# A minibinder against a Thermogemmatispora SWIM-type domain protein

## The starting design

The target is a SWIM-type domain-containing protein from Thermogemmatispora, possibly just one domain of it, and the binder has 65 residues. All structures and binding outcomes here are predictions, with nothing measured experimentally.

Target sequence: MQDEQLQRKQMKAANYAQQPERFTLLEIKLQMRSTHGVRLISYAEGDWHCTCDFYRERGTCSHIMAAEQLLGPLVPLPTDTMPREEHHDPER

Starting binder: QLPKDYDAAIHVRGRLFDDDGEMEIYISFYFSKNGVYIEADSELAYEIGKAFAKRFPELAKAIAQ

A model of the two together, with the target as the first chain:
């Protein structure tokens, strides 16, 4: 019984992992240790921010671009192709 | 926020559209020279985090540039 429940959860998770459209990114905080301390990149409510100088000058940066590529299905992108048939901590 | 033993962290709050309704999930990833450590608030969130973790070495490199 417990084995079956666990297996079901694992299979569900694996399936959802292949369906990024099921996951909506509400907030992300990235912390990276650098020579100037911890660098922070954040996303909330459709807006990205970064503490780096390039972001301050240009309104985007390589940090944000990498984040978008890796988390792309969770972030609004200009291109959104809907190919799949079933696509198309917290508190709890 | 970033413990000294870790080089980077990623904290994610998201909404998951489960077949039975939507729920919030929280997933944290901590990166060190020993690998990535994942905390999550449910088994489902943890397994989703494992799938996302495959992409985080590339993200860590891009952030560190």
């Amino acid at each position: 019984m417990q084995d079956e429940q666990l297996q079901r959860k694992q299979m569900k998770a694996a399936n959802y992992a292949q369906q990024p459209e099921r996951f909506t990114l509400l907030e992300i905080k990235l912390q990276m240790r650098s020579t100037h301390g911890v660098r922070l990149i954040s996303y909330a409510e459709g807006d990205w921010h970064c503490t780096c100088d390039f972001y301050r000058e240009r309104g985007t940066c390589s940090h944000i671009m990498a984040a978008e590529q890796l988390l792309g299905p969770l972030v609004p992108l200009p291109t959104d192709t809907m190919p799949r048939e079933e696509h198309h901590d917290p508190e709890r | 926020q970033l413990p000294k033993d870790y080089d980077a962290a990623i904290h994610v709050r998201g909404r998951l559209f489960d077949d039975d309704g939507e729920m919030e999930i929280y997933i944290s990833f901590y990166f060190s020279k020993n690998g990535v450590y994942i905390e999550a608030d449910s088994e489902l969130a943890y397994e989703i985090g494992k799938a996302f973790a495959k992409r985080f070495p590339e993200l860590a490199k891009a952030i560190a540039q």

The binder's strand 1, from D7 to F17, pairs through its backbone with the target's R22–R33 stretch. At one end, binder L2 rests on target Q31, R33 and V38. At the other, binder D18 and D19 form salt bridges with target K12 and R22, respectively. The binder's helix 1 lies alongside, with L44 against target A13 and Y16, F52 against F23 and L74, and I63 against L30 and M32.

Each variant is built on the best design so far and compared with it. Mutations always refer to the binder.

## The N-terminal loop and strand pairing

The first variant combines L2→V, D7→E and E43→K, and ranks about the same as the start. The shorter valine loses leucine's contacts, while binder Y6 picks up target Q31 and R33, perhaps compensating. E7 keeps the backbone bond to target R33. On the helix, K43 leaves target L6 and only grazes K9.

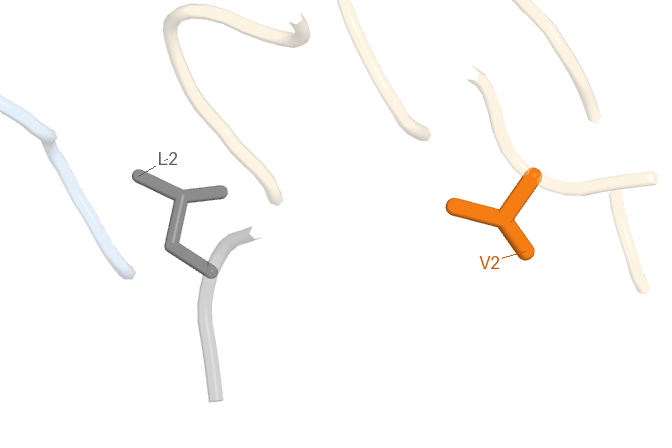
L2→V, with the old binder overlaid on the new pose and no target residue near enough to draw; close-ups show old side chains in gray, new ones in orange and target residues in blue. Each close-up shows one of several predicted models, with close polar atoms joined by dashes; some don't hold up in repeat predictions, and the text doesn't count them.

Together, I10→W, D18→Y and A60→M are predicted to be harmless, though no help. On strand 1, tryptophan keeps target L30 and reaches L71. The loop tyrosine still lies against target Y16 but gives up aspartate's hydrogen bond to it and the salt bridge to K12. Helix position 60 makes no lasting contact before or after.

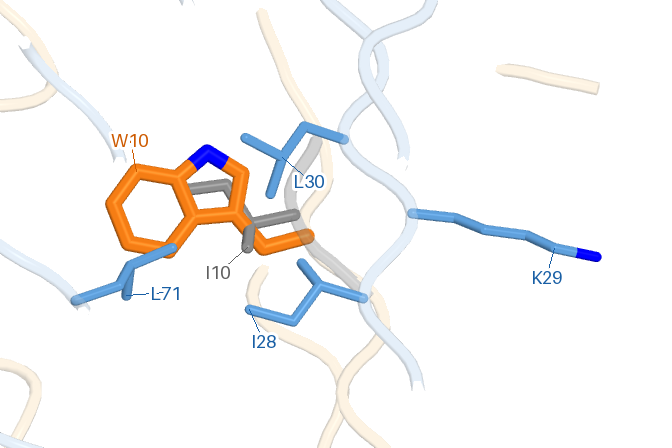
I10→W beside target I28, K29, L30 and L71.

With L2→P, D41→E and L44→E, predicted binding is essentially unchanged. Proline drops the contacts at position 2, binder Y6 again engages target Q31 and R33, and loop position 41 makes no stable contact. E44 only brushes target K12 and A13, replacing leucine's nonpolar packing at no evident net cost.

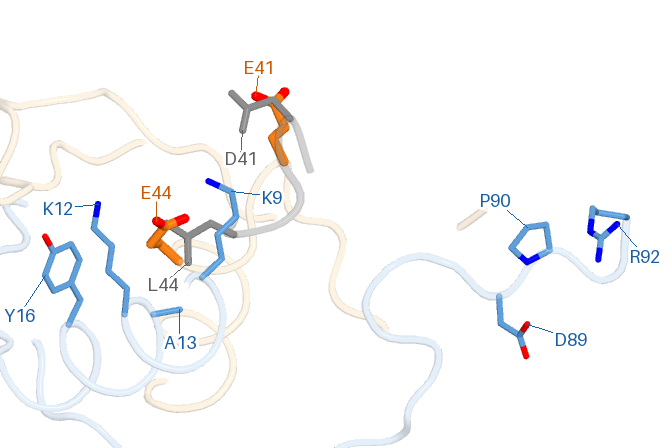
L44→E and D41→E, with target residues including K9, K12, A13 and Y16.

D7→E alone leaves the ranking where it was. This strand position binds target R33 backbone to backbone, which either acidic residue can do.

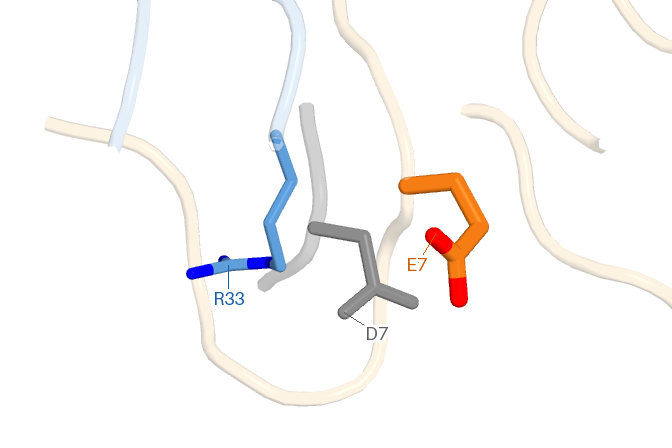
D7→E next to target R33.

By itself, I10→W is expected neither to help nor to hurt. The larger ring touches target L70 as well as L30, while binder E47 loses target A13. More nonpolar surface here brings no apparent net gain.

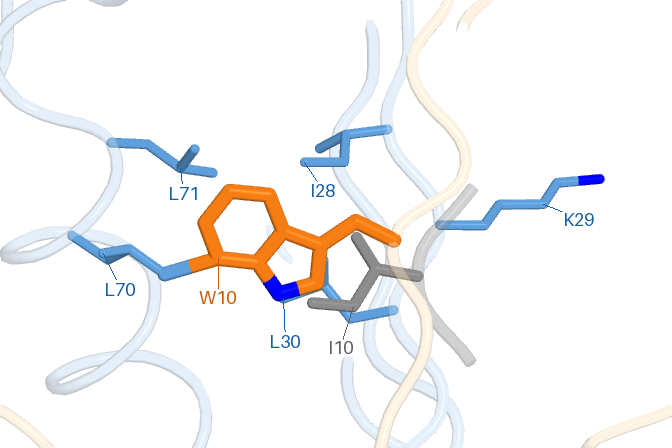
I10→W with target I28, K29, L30, L70 and L71.

## The chain ends and the acidic loop

Q65→W scores level with the starting design. Neither side chain holds a target contact from the binder's C-terminus, which probably explains the indifference.

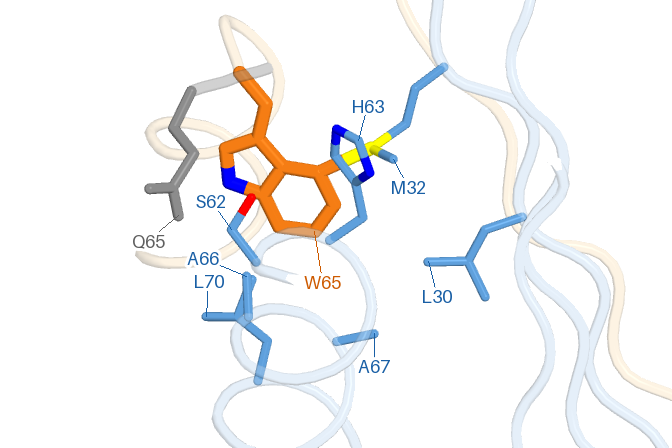
Q65→W with target residues including M32, H63, A66 and L70.

Combining D18→E, E43→F and Q65→E makes little difference to predicted binding. E18 preserves the negative charge and the salt bridge to target K12, but loses the hydrogen bond to Y16. F43 lies against target L6 and now K9, and position 65 stays unengaged.

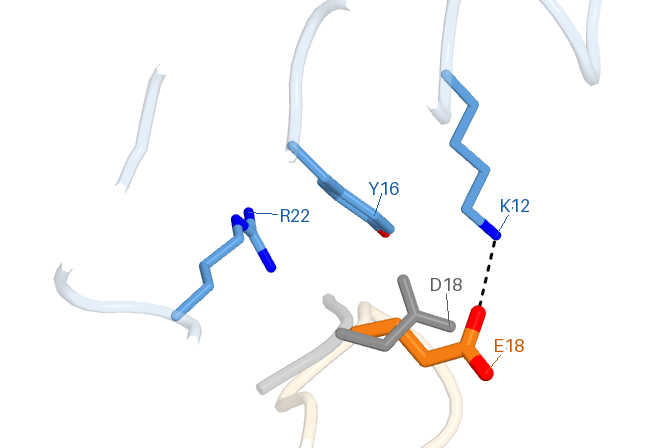
D18→E among target K12, Y16 and R22.

A variant carrying R13→F, I63→Y and A64→V ranks much like the start. F13 cannot form arginine's salt bridge with target E27, but keeps the backbone bonds and packing at L26 and E27. At the helix's end, Y63 loses target L30 and M32, and V64 loses a faint touch on M32. The contacts do not explain why these losses are tolerated.

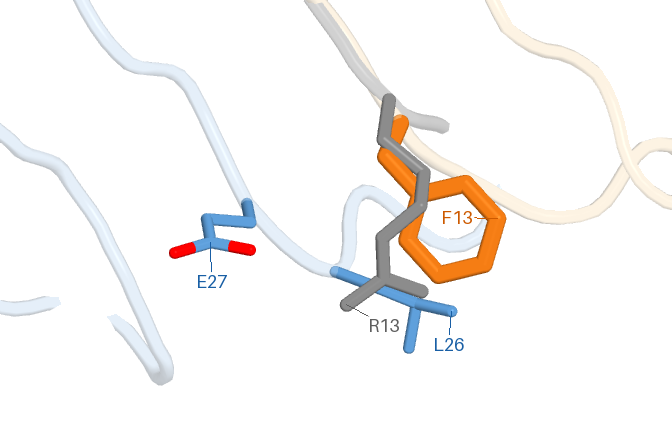
R13→F beside target L26 and E27.

L2→E, Y6→D and I63→M are jointly neutral by the score. Position 2 lets go of the target, while loop residue D6 retains the backbone bond to target R33, which needs no aromatic ring. The flexible M63 keeps target L30 and M32 and extends to I41.

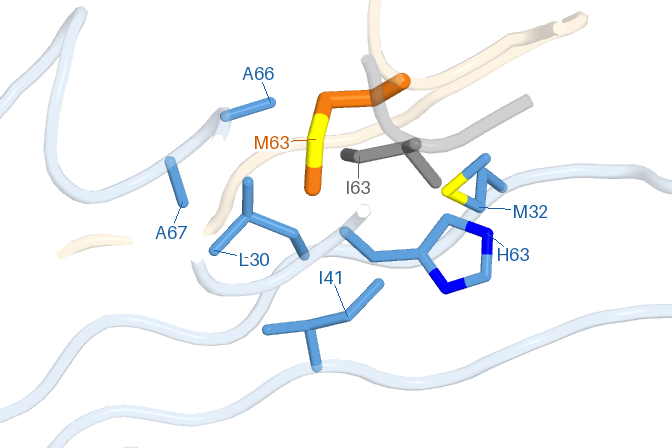
I63→M with target residues including L30, M32 and I41.

The ranking also holds steady for L2→K, R15→A and E43→Y. K2 has no persistent contact, and Y43 trades target L6 for K9. A15 still pairs with the backbone of target T24 and touches L26, suggesting that the long arginine adds little on this part of the strand.

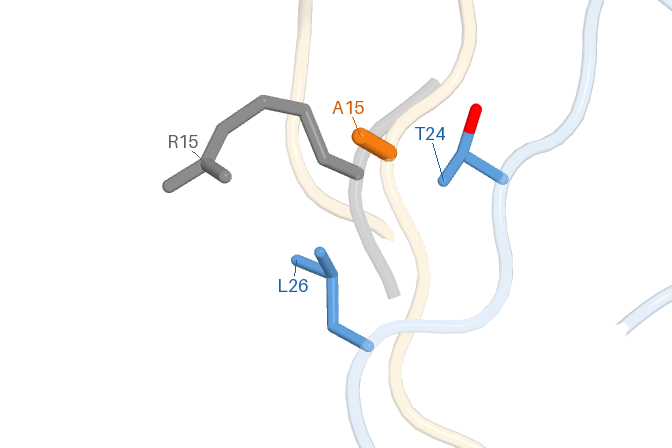
R15→A next to target T24 and L26.

F17→L, D18→E and A62→W are predicted to bind about as well as the original residues. L17 preserves phenylalanine's backbone bonds and packing with target R22, and E18 keeps the K12 salt bridge. W62 gives a previously unengaged helix position contacts with target M32, A66 and L70, yet the combination gains nothing. The starting design is still the best so far.

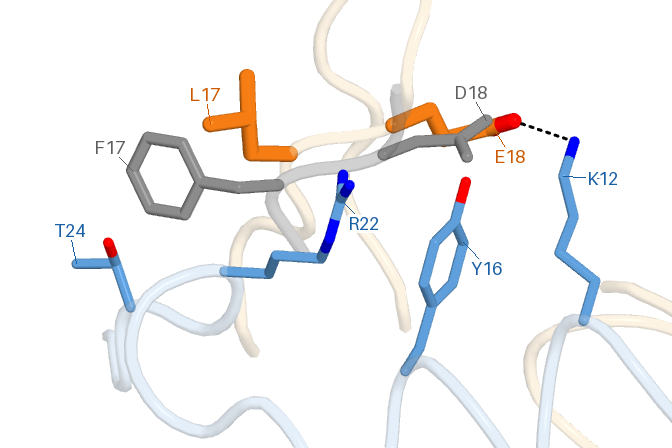
F17→L and D18→E with target K12, Y16, R22 and T24.

## The middle of strand 1 and the helix face

The variant with H11→D, A60→V and I63→V is predicted to bind better, and all three mutations are carried forward. D11 keeps the backbone pairing with target K29 but loses histidine's packing there and its hydrogen bond to Q31. A negative charge could suit the neighboring lysine, although no salt bridge appears.

On the helix, V60 reaches target M32, which alanine did not. V63 retains target L30 and M32, adds I41 and makes a backbone hydrogen bond to R39. The valines may seat the helix more snugly. Reaching I41 is probably not enough, since M63 did that too, and no mutation here can be credited separately.

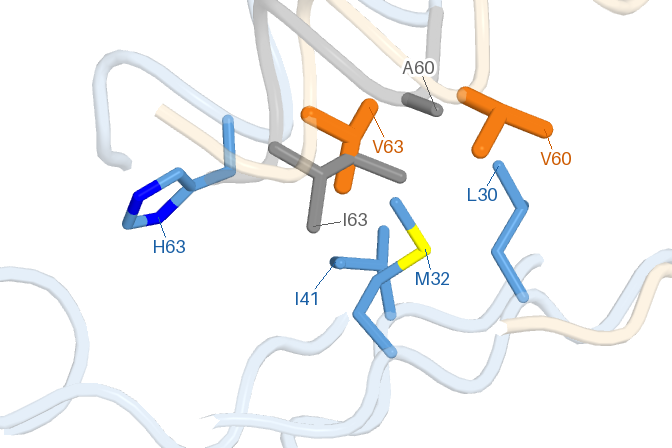
I63→V and A60→V with target L30, M32, I41 and H63.

L2→N ranks on a par with this new best design. Asparagine gives up target Q31, R33 and V38, and binder Y6 again forms contacts with Q31 and R33. The N-terminal loop seems to have alternative ways to sit.

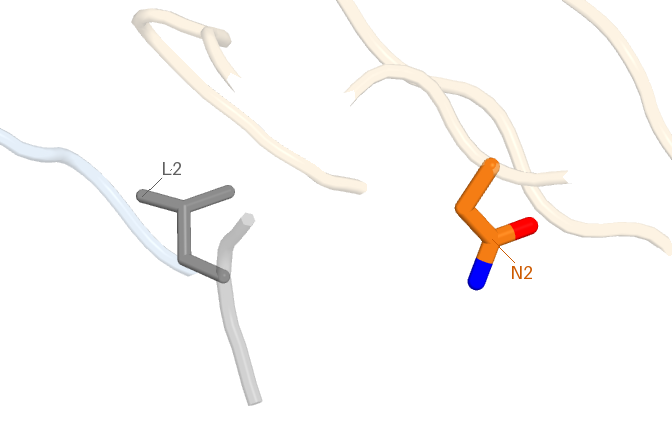
L2→N, with the old binder overlaid on the new pose and no target residue close enough to show.

G14→L is superior by the score and joins the best design so far. Glycine only skimmed target T24 and L26, whereas leucine packs against F23, L25 and V75, although binder I25 loses its contact with F23. Leucine likely fills a nonpolar space that glycine left open, and it generally suits a strand better. As the only mutation, it accounts for the predicted gain.

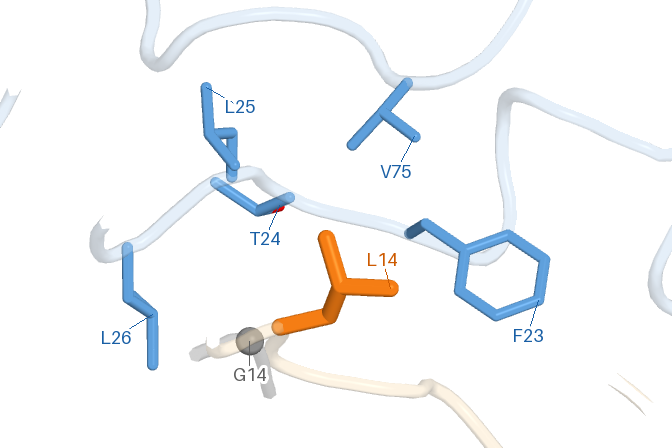
G14→L with target F23, T24, L25, L26 and V75.

A51→F alone is expected to have little effect and is not kept. Where alanine just touched target A17, the ring spreads across A13, A14 and A17 on a target helix. Meanwhile, binder L14 loses target F23 and V75, and binder F52 loses A17, so the gains and losses may cancel.

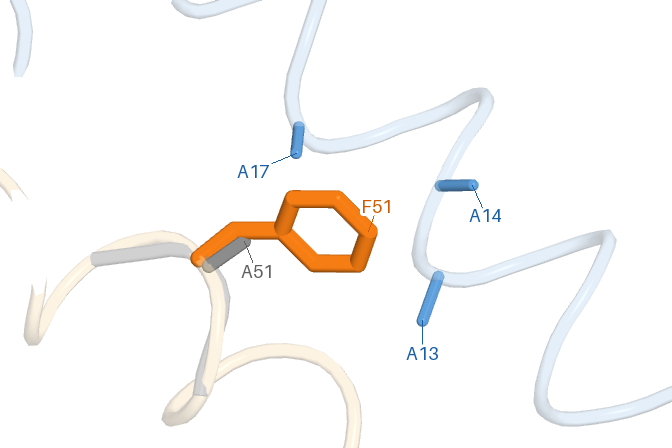
A51→F against target A13, A14 and A17.

A9→L, D19→E and A51→F together rank better, making this variant the best design so far. L9 keeps the same backbone bond to target Q31, and F51 again covers A13, A14 and A17. The longer E19 switches its salt bridge from target R22 to K12, packs against that lysine and keeps its backbone bond to Y16.

Because A51→F was neutral alone, the gain presumably needs at least one of the other mutations. Glutamate's reach and leucine's greater preference for strands are both plausible contributors.

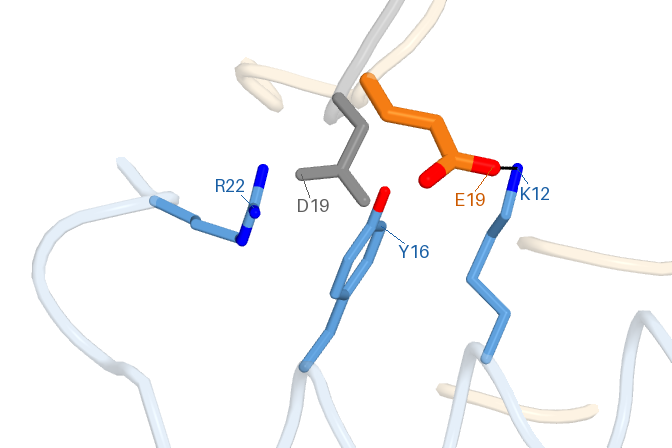
D19→E among target K12, Y16 and R22.

## The two strands and the helix beside target L70 and L74

The combination Q1→N, L14→Q and E24→W is predicted to bind worse and is dropped. Position 1 only grazes target Q31 either way. On strand 2, W24 loosens the contact that glutamate had with target L26, and elsewhere binder A64 loses its backbone bond to target R39.

Q14 touches target F23 and T24 as well as L25, but places a polar amide on a largely nonpolar patch. That mismatch would fit the earlier gain from leucine, although W24 could also be responsible.

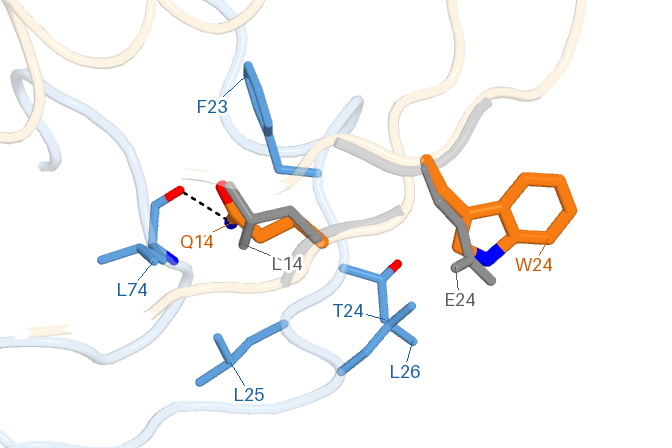
L14→Q and E24→W with target F23, T24, L25, L26 and L74.

For E58→L, the ranking does not appreciably move, and the glutamate stays. Both side chains make only glancing contact with target L70, so this helix position probably lies too far out to benefit from a hydrophobic residue.

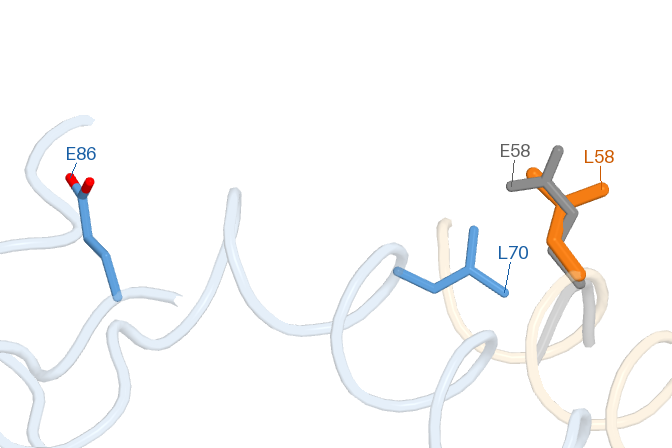
E58→L near target L70 and E86.

L2→Y, F17→L and F52→I are predicted to be harmful in combination and are not adopted. Y2 loses leucine's contacts, and binder P3 and Y6 lose their backbone bonds to target R33, though binder K4 gains one. L17 keeps its backbone bonds to target R22. I52 no longer holds target F23 or L74, and nearby binder F56 loses target L71.

Other replacements of L2 were tolerated, as was F17→L in an earlier combination. Losing the aromatic ring at 52 is therefore the likeliest cause, but it was not tested alone.

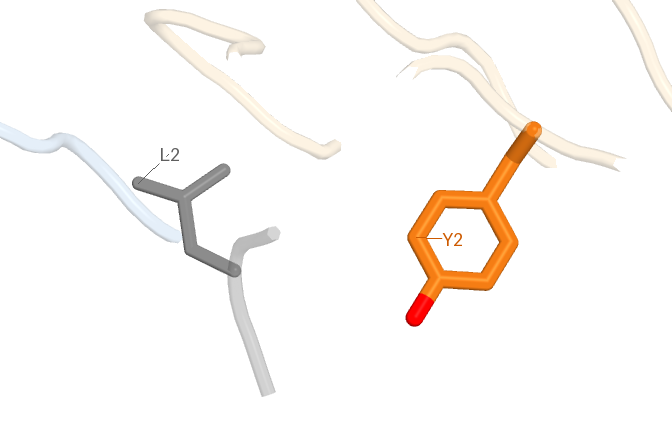
L2→Y, with the old binder overlaid on the new pose and no target residue within drawing range.

## The resulting complex

The best design overall carries A9→L, H11→D, G14→L, D19→E, A51→F, A60→V and I63→V. It ranks far better than the start, and its interface is predicted with confidence.

Final binder: QLPKDYDALIDVRLRLFDEDGEMEIYISFYFSKNGVYIEADSELAYEIGKFFAKRFPELVKAVAQ

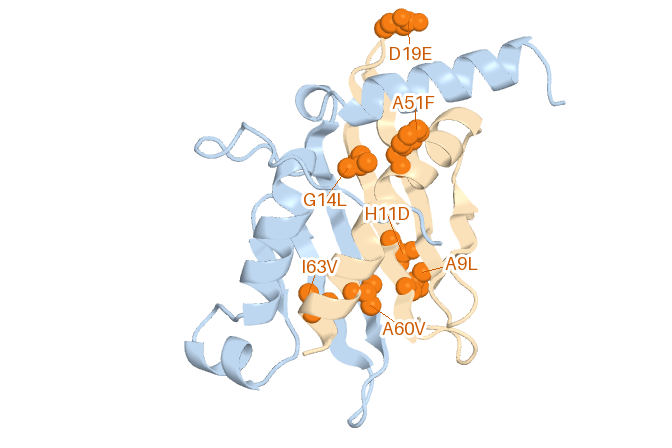
The whole final complex, with the target in pale blue, the binder in pale orange and side chains that differ from the start as orange spheres.

## What this target wants from a binder

The predictions favor a strand, here binder 7–17, paired with target R22–R33. Backbone bonds carry much of this contact and survive varied side chains. The clearest preference is leucine over glycine at binder 14, facing target L25.

Beside the strand, the favored design presents a nonpolar helix face. Binder I48, F51 and F52 cover target A13, A14, A17, F23 and L74, while binder F56 and L59 meet target L71 and its neighbors. Compact valines at binder 60 and 63 arrived with D11, and only V63 retains its packing in the final model, including on target M32 and I41. Acidic residues at binder 18 and 19 complement target K12, though the charge at 18 appears dispensable in one combination.

The predictions argue against a polar residue at binder 14 and against replacing the ring at 52, with the caveat that both changes came with other mutations. They show no benefit from tryptophan at binder 10, 62 or 65, or from replacing L2. Extra contacts alone do not reliably improve predicted binding.